User: A tryptophan sits in a loop at the binding site of this NUDIX hydrolase from an unclassified Leptolyngbya. What happens as a minibinder facing that site is altered?

Target: MAAPSPWQRVRSHPVFTNHWLTVRQDTVTLPNGACIDDYFLVELPPVALIMPMTSWGEVVFVRQYRHAAAQVMLELPAGNFDPRKESAASAAMRELQEETGYQAVQVEPLGILFDNPVKCTYETHVFLAQNVVPIGGQAWDVTEEIEVVLLSLNDVSQAITDGQIAVSGSIAALHLGIQHLRASSMPQINS

Starting binder: SPEVEALKEALRLAAGDEAEETRRRVRELLDAGDYLALYDLDRPVYQALERRGVAEELGFRNLHSFAMSLLRVAREHPDEFF

Folding the sequences together gives this model.
Amino acid sequence: MAAPSPWQRVRSHPVFTNHWLTVRQDTVTLPNGACIDDYFLVELPPVALIMPMTSWGEVVFVRQYRHAAAQVMLELPAGNFDPRKESAASAAMRELQEETGYQAVQVEPLGILFDNPVKCTYETHVFLAQNVVPIGGQAWDVTEEIEVVLLSLNDVSQAITDGQIAVSGSIAALHLGIQHLRASSMPQINS
Amino acid sequence: SPEVEALKEALRLAAGDEAEETRRRVRELLDAGDYLALYDLDRPVYQALERRGVAEELGFRNLHSFAMSLLRVAREHPDEFF
Repeated sequence: MAAPSPWQRVRSHPVFTNHWLTVRQDTVTLPNGACIDDYFLVELPPVALIMPMTSWGEVVFVRQYRHAAAQVMLELPAGNFDPRKESAASAAMRELQEETGYQAVQVEPLGILFDNPVKCTYETHVFLAQNVVPIGGQAWDVTEEIEVVLLSLNDVSQAITDGQIAVSGSIAALHLGIQHLRASSMPQINS
Repeated sequence: SPEVEALKEALRLAAGDEAEETRRRVRELLDAGDYLALYDLDRPVYQALERRGVAEELGFRNLHSFAMSLLRVAREHPDEFF
């Protein structure tokens, strides 16, 4: 049995474009020589996603309506960004302040995720920020009915188990961030 | 303003005789841009209101709403608040 290997993209063109997304149709050849000429993908800008923690061990969440799920959802702050204009780290800090009024002065990268690589091309850049503080400067939050919610780190695990947090990117980022925090504290042997 | 009065009452209930000193400390921290120390001040004040069962009636649904109200009042109504 052959191991999985990349396909060859022979042709690619958009079939729908608006302000928010592009649907593109790829023609590809598989390693066995088969040709698929109707492979549809959704292009979206990359995402910056942040796990922001206060100095008291609270995680800053947003609660907002997500029309695609037809639900009000609890999730980590996140937003799209143009990588030609700013870094993913800068976007994460900007989105945090715009959505919540909290400032992060620096972030730790936690990795890159793919939310839906079956259909979507974009990457999600994941960050941890510690010692975030409220400074104000929320932008257009009042028009979106965003609620800012603080959960202690201890309560986050239960909220995931209960299904209160059900956004896969948020759950993955929370686990990556918790693992990062545990790894950072393990080398501490001194008294 | 009602928000200013709610915050003054919050500090009086949480800090008692030290309410004036606490407001001076808030001013000092804001002038210094020491938002980390300000958050360290905000949290125990809010927790005291919560223990007394008065946070919601004063207009503070959570620590976040208290912290934002304090920033807004201190910046927009400093003469009335301080």

Expert: Each step is compared with the best design so far. Swaps are always in the binder, and the partners they touch are the target's. Every structure and binding outcome here is computed, with nothing measured.

User: What does Tyr35→Phe/Arg43→Pro/Met68→Ile do?

Expert: Tyr35 rests on Val133 and Ile135, Arg43 on Trp56 with a salt bridge to Glu58, and Met68 on Gly101, Tyr102, Pro134 and Gly136. Predicted affinity falls sharply, and no reliable pose emerges. Proline may disrupt helix 3, but the swaps can't be separated.

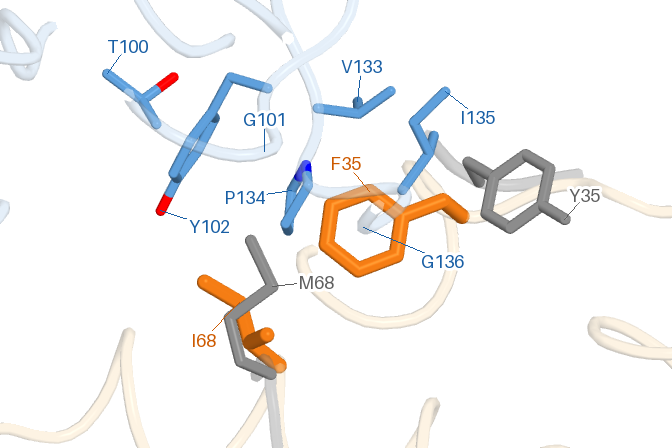
Met68→Ile and Tyr35→Phe, overlaid on the earlier pose near target Tyr102, Val133 and Pro134, with old side chains gray, new ones orange and target residues blue. In every panel, a dashed line is a polar contact in that particular model; the text counts only contacts that most of the models share.

User: And Met68→Ser alone?

Expert: Met68 spans the target loops carrying Tyr102 and Pro134. The modelled interaction gets much weaker, leaving the placement uncertain. Serine is probably too short and polar to fill that space.

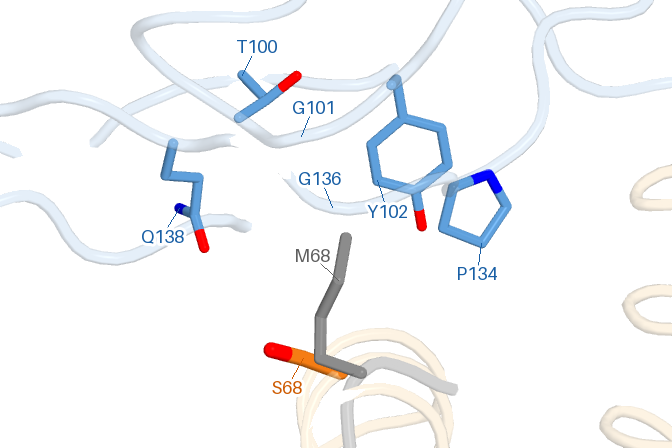
Met68→Ser near target Gly101, Tyr102 and Pro134.

User: What about Arg75→Met?

Expert: Arg75, in helix 5, hydrogen-bonds to the Ile135 backbone. The variant scores below the start. Methionine finds no lasting partner, likely because it cannot donate that bond.

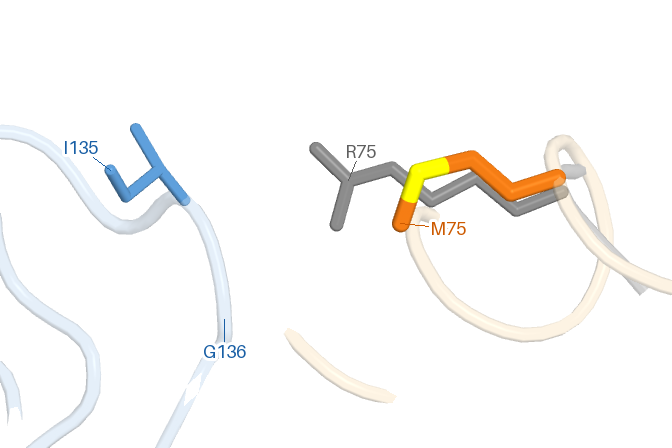
Arg75→Met beside target Ile135 and Gly136.

User: Ala67→Val/Leu71→Tyr?

Expert: Both residues touch Pro134, and Leu71 also meets Ile135. Predicted affinity falls. Those contacts persist and tyrosine bonds to the Pro134 backbone, but binder Met68 loses Gly101 and Tyr102. Added bulk may shift helix 5.

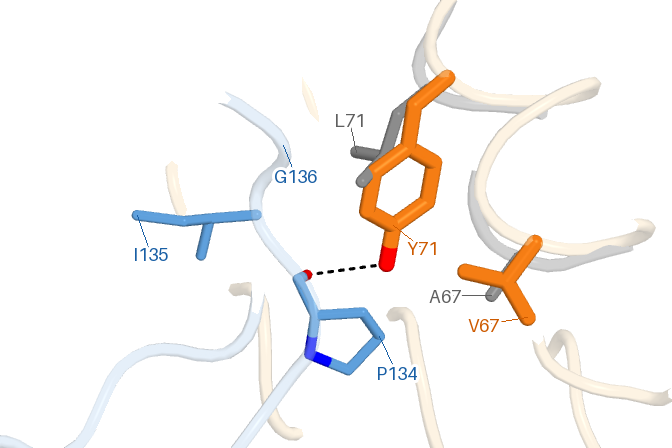
Leu71→Tyr and Ala67→Val against target Pro134 and Ile135.

User: How does Tyr35→Ile/Met68→Trp fare?

Expert: Tyr35 covers Val133 and Ile135, while Met68 lies across Gly101 and Pro134. This scores far below the start, without a dependable pose. Tryptophan may be too bulky, though isoleucine could also be responsible.

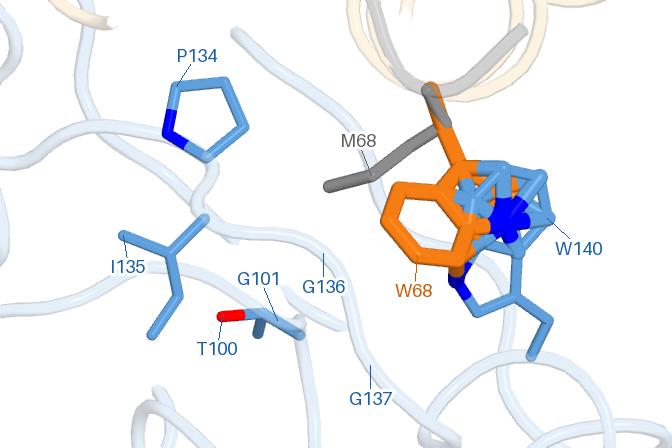
Met68→Trp near target Gly101, Pro134 and Trp140.

User: And Arg43→Lys/Leu63→Trp/Arg75→Ala?

Expert: Arg43 engages Trp56 and Glu58, Leu63 grazes Glu58 and Leu150, and Arg75 bonds to Ile135. The modelled interaction gets weaker. Lysine keeps both partners, and tryptophan hydrogen-bonds to Tyr102 and meets Leu150. However, alanine drops the Ile135 bond and binder Met68 leaves Tyr102, losses that may outweigh the gains.

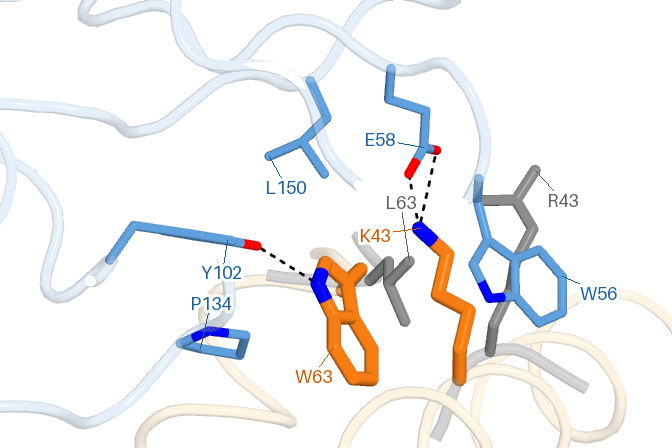
Arg43→Lys and Leu63→Trp among target Trp56, Glu58, Tyr102 and Leu150.

User: What comes of Leu13→Ile/Leu36→Ala/Asp42→Met?

Expert: Only Leu36 has a steady partner, Val133. Predicted affinity rises, making this the best design so far. Ala36 just brushes Val133, Met42 brushes Pro134, and binder Met68 loses Tyr102. These contacts don't explain the gain.

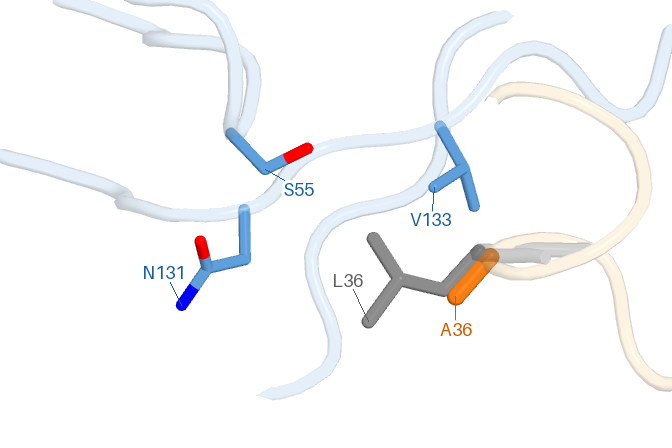
Leu36→Ala near target Val133 and Asn131.

User: With those kept, what about His64→Leu?

Expert: His64, in helix 5, nestles against Tyr102 and Val148. The modelled interaction gets far weaker, and no convincing pose remains. The spot seems to need a flat, polar ring, which leucine cannot supply.

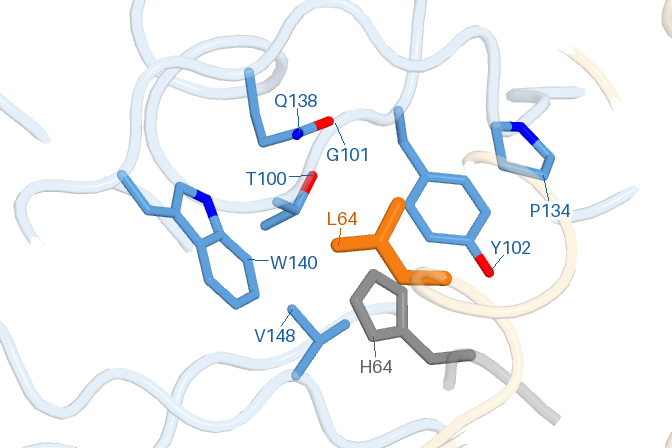
His64→Leu near target Thr100, Tyr102 and Val148.

User: Arg43→Gly/Leu71→Lys?

Expert: Arg43 holds Trp56 and Glu58, and Leu71 covers Pro134 and Ile135. Predicted affinity falls steeply, with no trustworthy pose. Glycine forfeits the salt bridge and lysine brings charge to a nonpolar patch, so either could be costly.

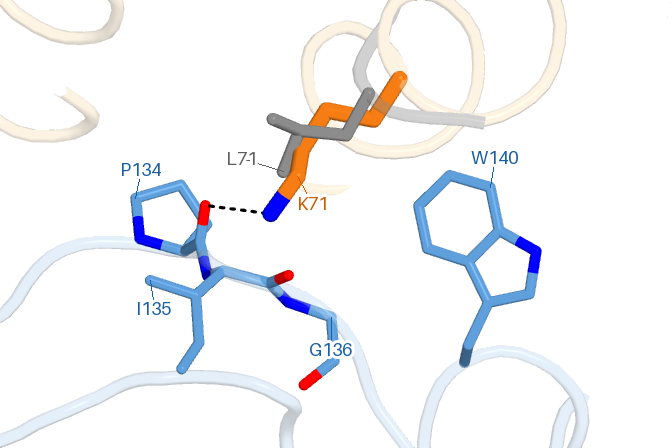
Leu71→Lys near target Pro134 and Ile135.

User: How about Met42→Leu/Arg61→Met?

Expert: Met42 skims Pro134, and Arg61, in a loop, forms a salt bridge with Glu147. The pair scores far below the best design so far. Neither replacement holds a contact, and binder Asp40 loses its bond to Trp56, while Leu71 leaves Pro134. That suggests a broader shift than one missing charge pair.

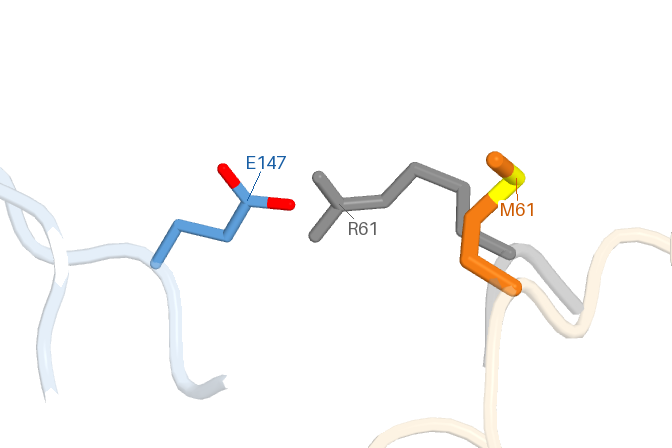
Arg61→Met beside target Glu147.

User: And Leu63→Arg/Ala67→Val?

Expert: Leu63 lightly touches Glu58 and Leu150, and Ala67 sits on Pro134. Here the modelled interaction gets weaker. Arg63 pairs with Glu58, apparently displacing binder Arg43 from it. Valine stays on Pro134, but binder Leu71 loses that contact, perhaps through crowding.

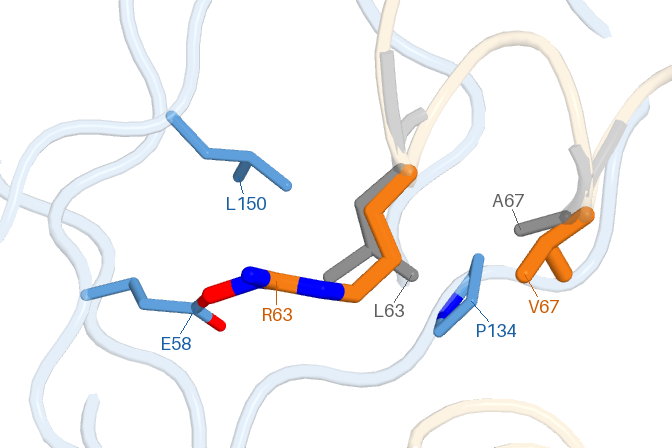
Leu63→Arg and Ala67→Val near target Glu58, Pro134 and Leu150.

User: What does Glu21→Ala do?

Expert: Glu21, in helix 2, has no steady partner. Predicted affinity is essentially unchanged, and the swap isn't kept. Alanine makes no contact either, presumably being too distant.

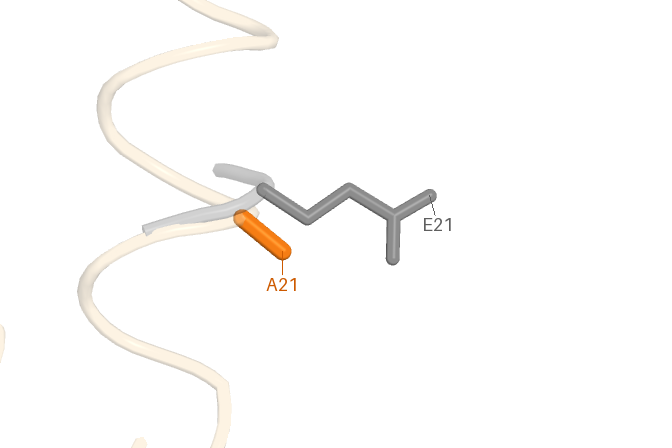
Glu21→Ala, with no target residue close enough to draw.

User: Tyr35→Pro/Arg43→Glu?

Expert: Tyr35 leans on Val133 and Ile135, and Arg43 on Trp56 and Glu58. Predicted affinity falls a long way, and the pose becomes unreliable. Proline may distort helix 3, and glutamate could repel the target's Glu58.

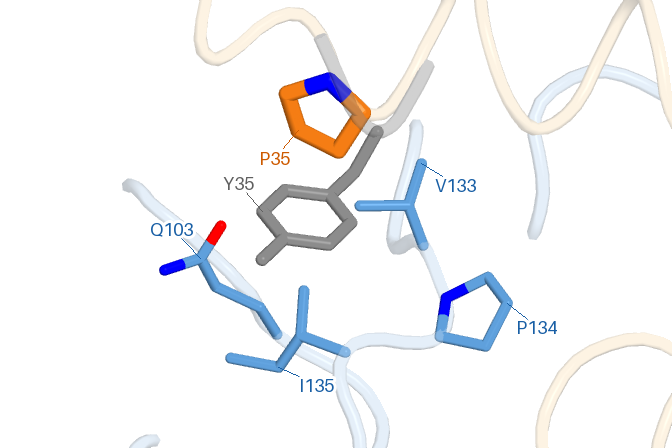
Tyr35→Pro near target Val133 and Ile135.

User: What about Thr22→Ser/Asn62→Ser?

Expert: Thr22 has no lasting contact, while Asn62, in a loop, hydrogen-bonds to the Val148 backbone. The modelled interaction gets stronger, and both swaps carry forward. Neither serine holds the target. Binder Leu63 settles onto Leu150 and Arg61 loses its Glu147 salt bridge, so the loop may reposition, but the cause is unclear.

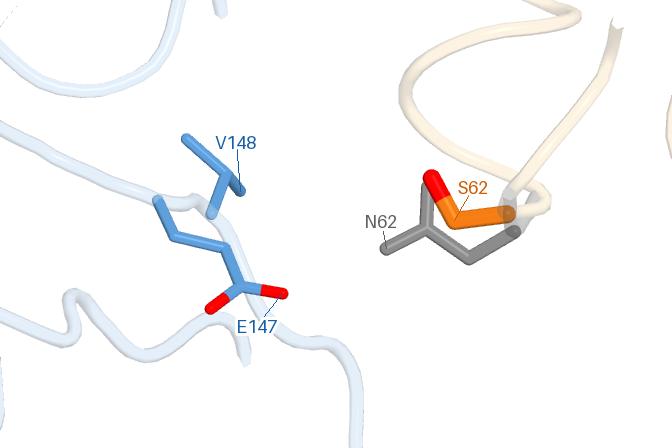
Asn62→Ser near target Glu147 and Val148.

User: And Tyr39→Asp?

Expert: Tyr39, in helix 3, touches Thr54, Trp56 and Pro134 and hydrogen-bonds to Glu58. The variant scores above the best design so far and replaces it. Aspartate retains only Pro134, and binder Asp40 and Leu63 lose Trp56 and Leu150, respectively. Yet binder His64 gains a hydrogen bond to the Thr100 backbone. Removing the ring may let the binder seat differently.

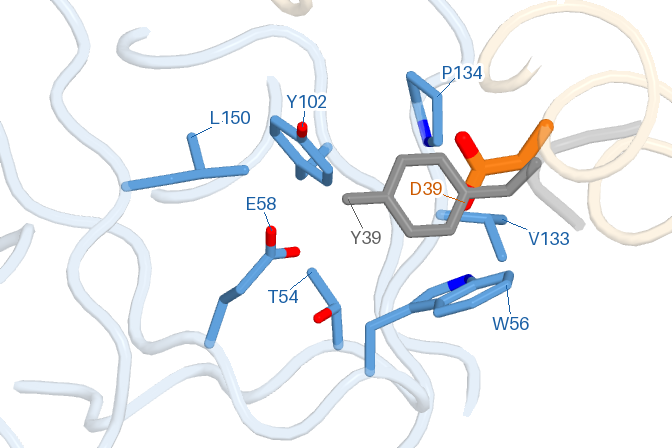
Tyr39→Asp among target Thr54, Trp56, Glu58 and Pro134.

User: How does Asp17→Pro/Arg61→Lys do?

Expert: Asp17 has no steady partner, and Arg61 now only grazes Glu147. The modelled interaction stays about level, so neither swap is adopted. Neither new residue engages the target, and there was probably little to lose.

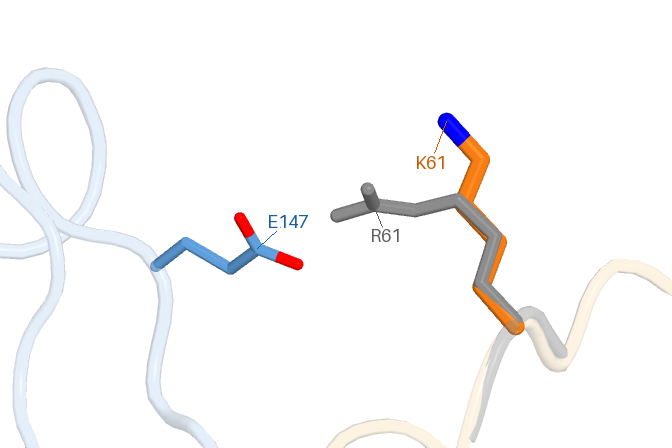
Asp17→Pro's companion swap, Arg61→Lys, beside target Glu147.

User: What about Glu21→Ala on this background?

Expert: Glu21 still lacks a partner. The variant scores about the same and is set aside. Alanine again makes no contact, consistent with a position outside the interface.

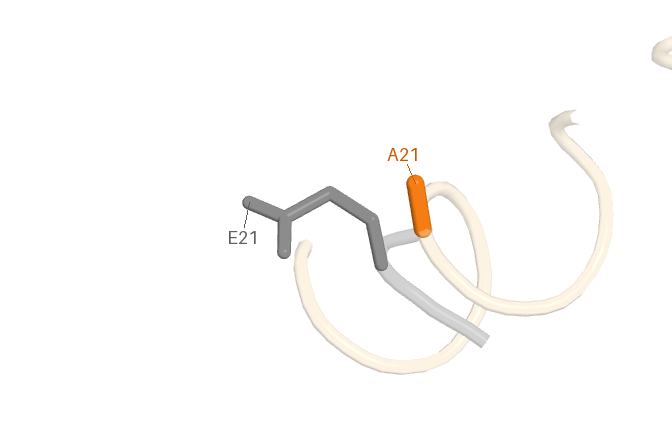
Glu21→Ala, with no target residue near enough to show.

User: And Leu71→His?

Expert: Leu71 lies against Pro134 and Ile135. Predicted affinity holds roughly steady, and leucine stays. Histidine keeps both contacts, bonds to both backbones and reaches Gly136. The cost of shielding a polar ring from water may cancel those gains.

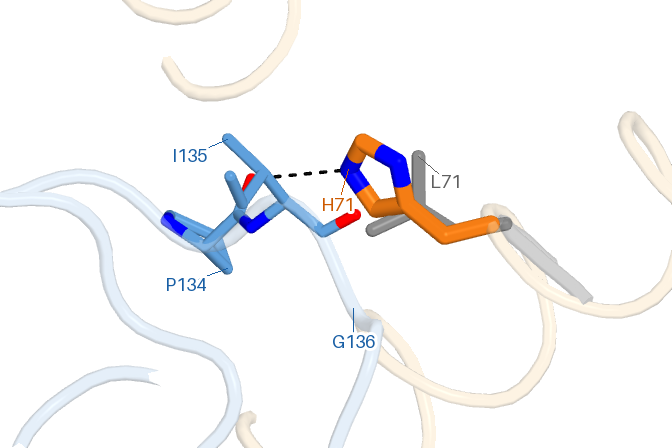
Leu71→His against target Pro134, Ile135 and Gly136.

User: Which design comes out best overall?

Expert: The one carrying Leu13→Ile/Thr22→Ser/Leu36→Ala/Tyr39→Asp/Asp42→Met/Asn62→Ser. Its predicted affinity is far above the start's, and its interface is modelled with confidence.

Final binder: SPEVEALKEALRIAAGDEAEESRRRVRELLDAGDYAALDDLMRPVYQALERRGVAEELGFRSLHSFAMSLLRVAREHPDEFF

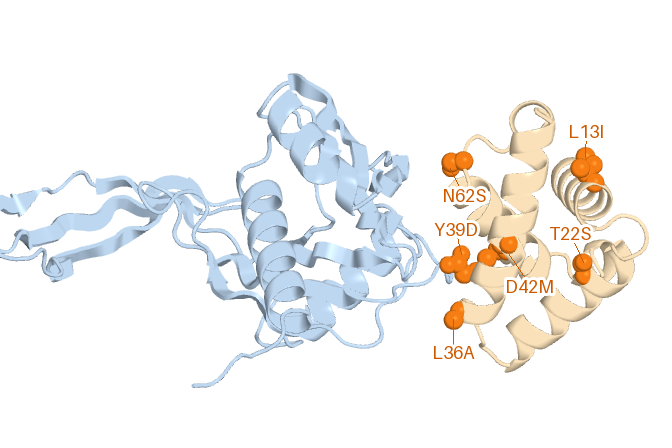
The final complex, with the target pale blue, the binder pale orange and side chains that differ from the start as orange spheres.

User: So what does this target want from a binder?

Expert: The predictions favor covering the target's Val133 to Gly136 loop, using binder Tyr35, Asp39, Ala67, Met68 and Leu71. The clearest evidence is in helix 5. Position 68 suits long, flexible methionine, 64 suits histidine against Tyr102, Val148 and the Thr100 backbone, and 75 suits arginine bonding to the Ile135 backbone. Position 71 accepts leucine or histidine. At 39, small aspartate is favored over tyrosine, despite touching less.

Evidence from combined swaps is less certain, but it favors an aromatic Tyr35, a small residue at 67 and a positive side chain at 43 facing Trp56 and Glu58.

The predictions argue against serine at 68, leucine at 64 and methionine at 75. More tentatively, they also discourage prolines in helix 3, an acid at 43 and a second arginine competing for the target's Glu58.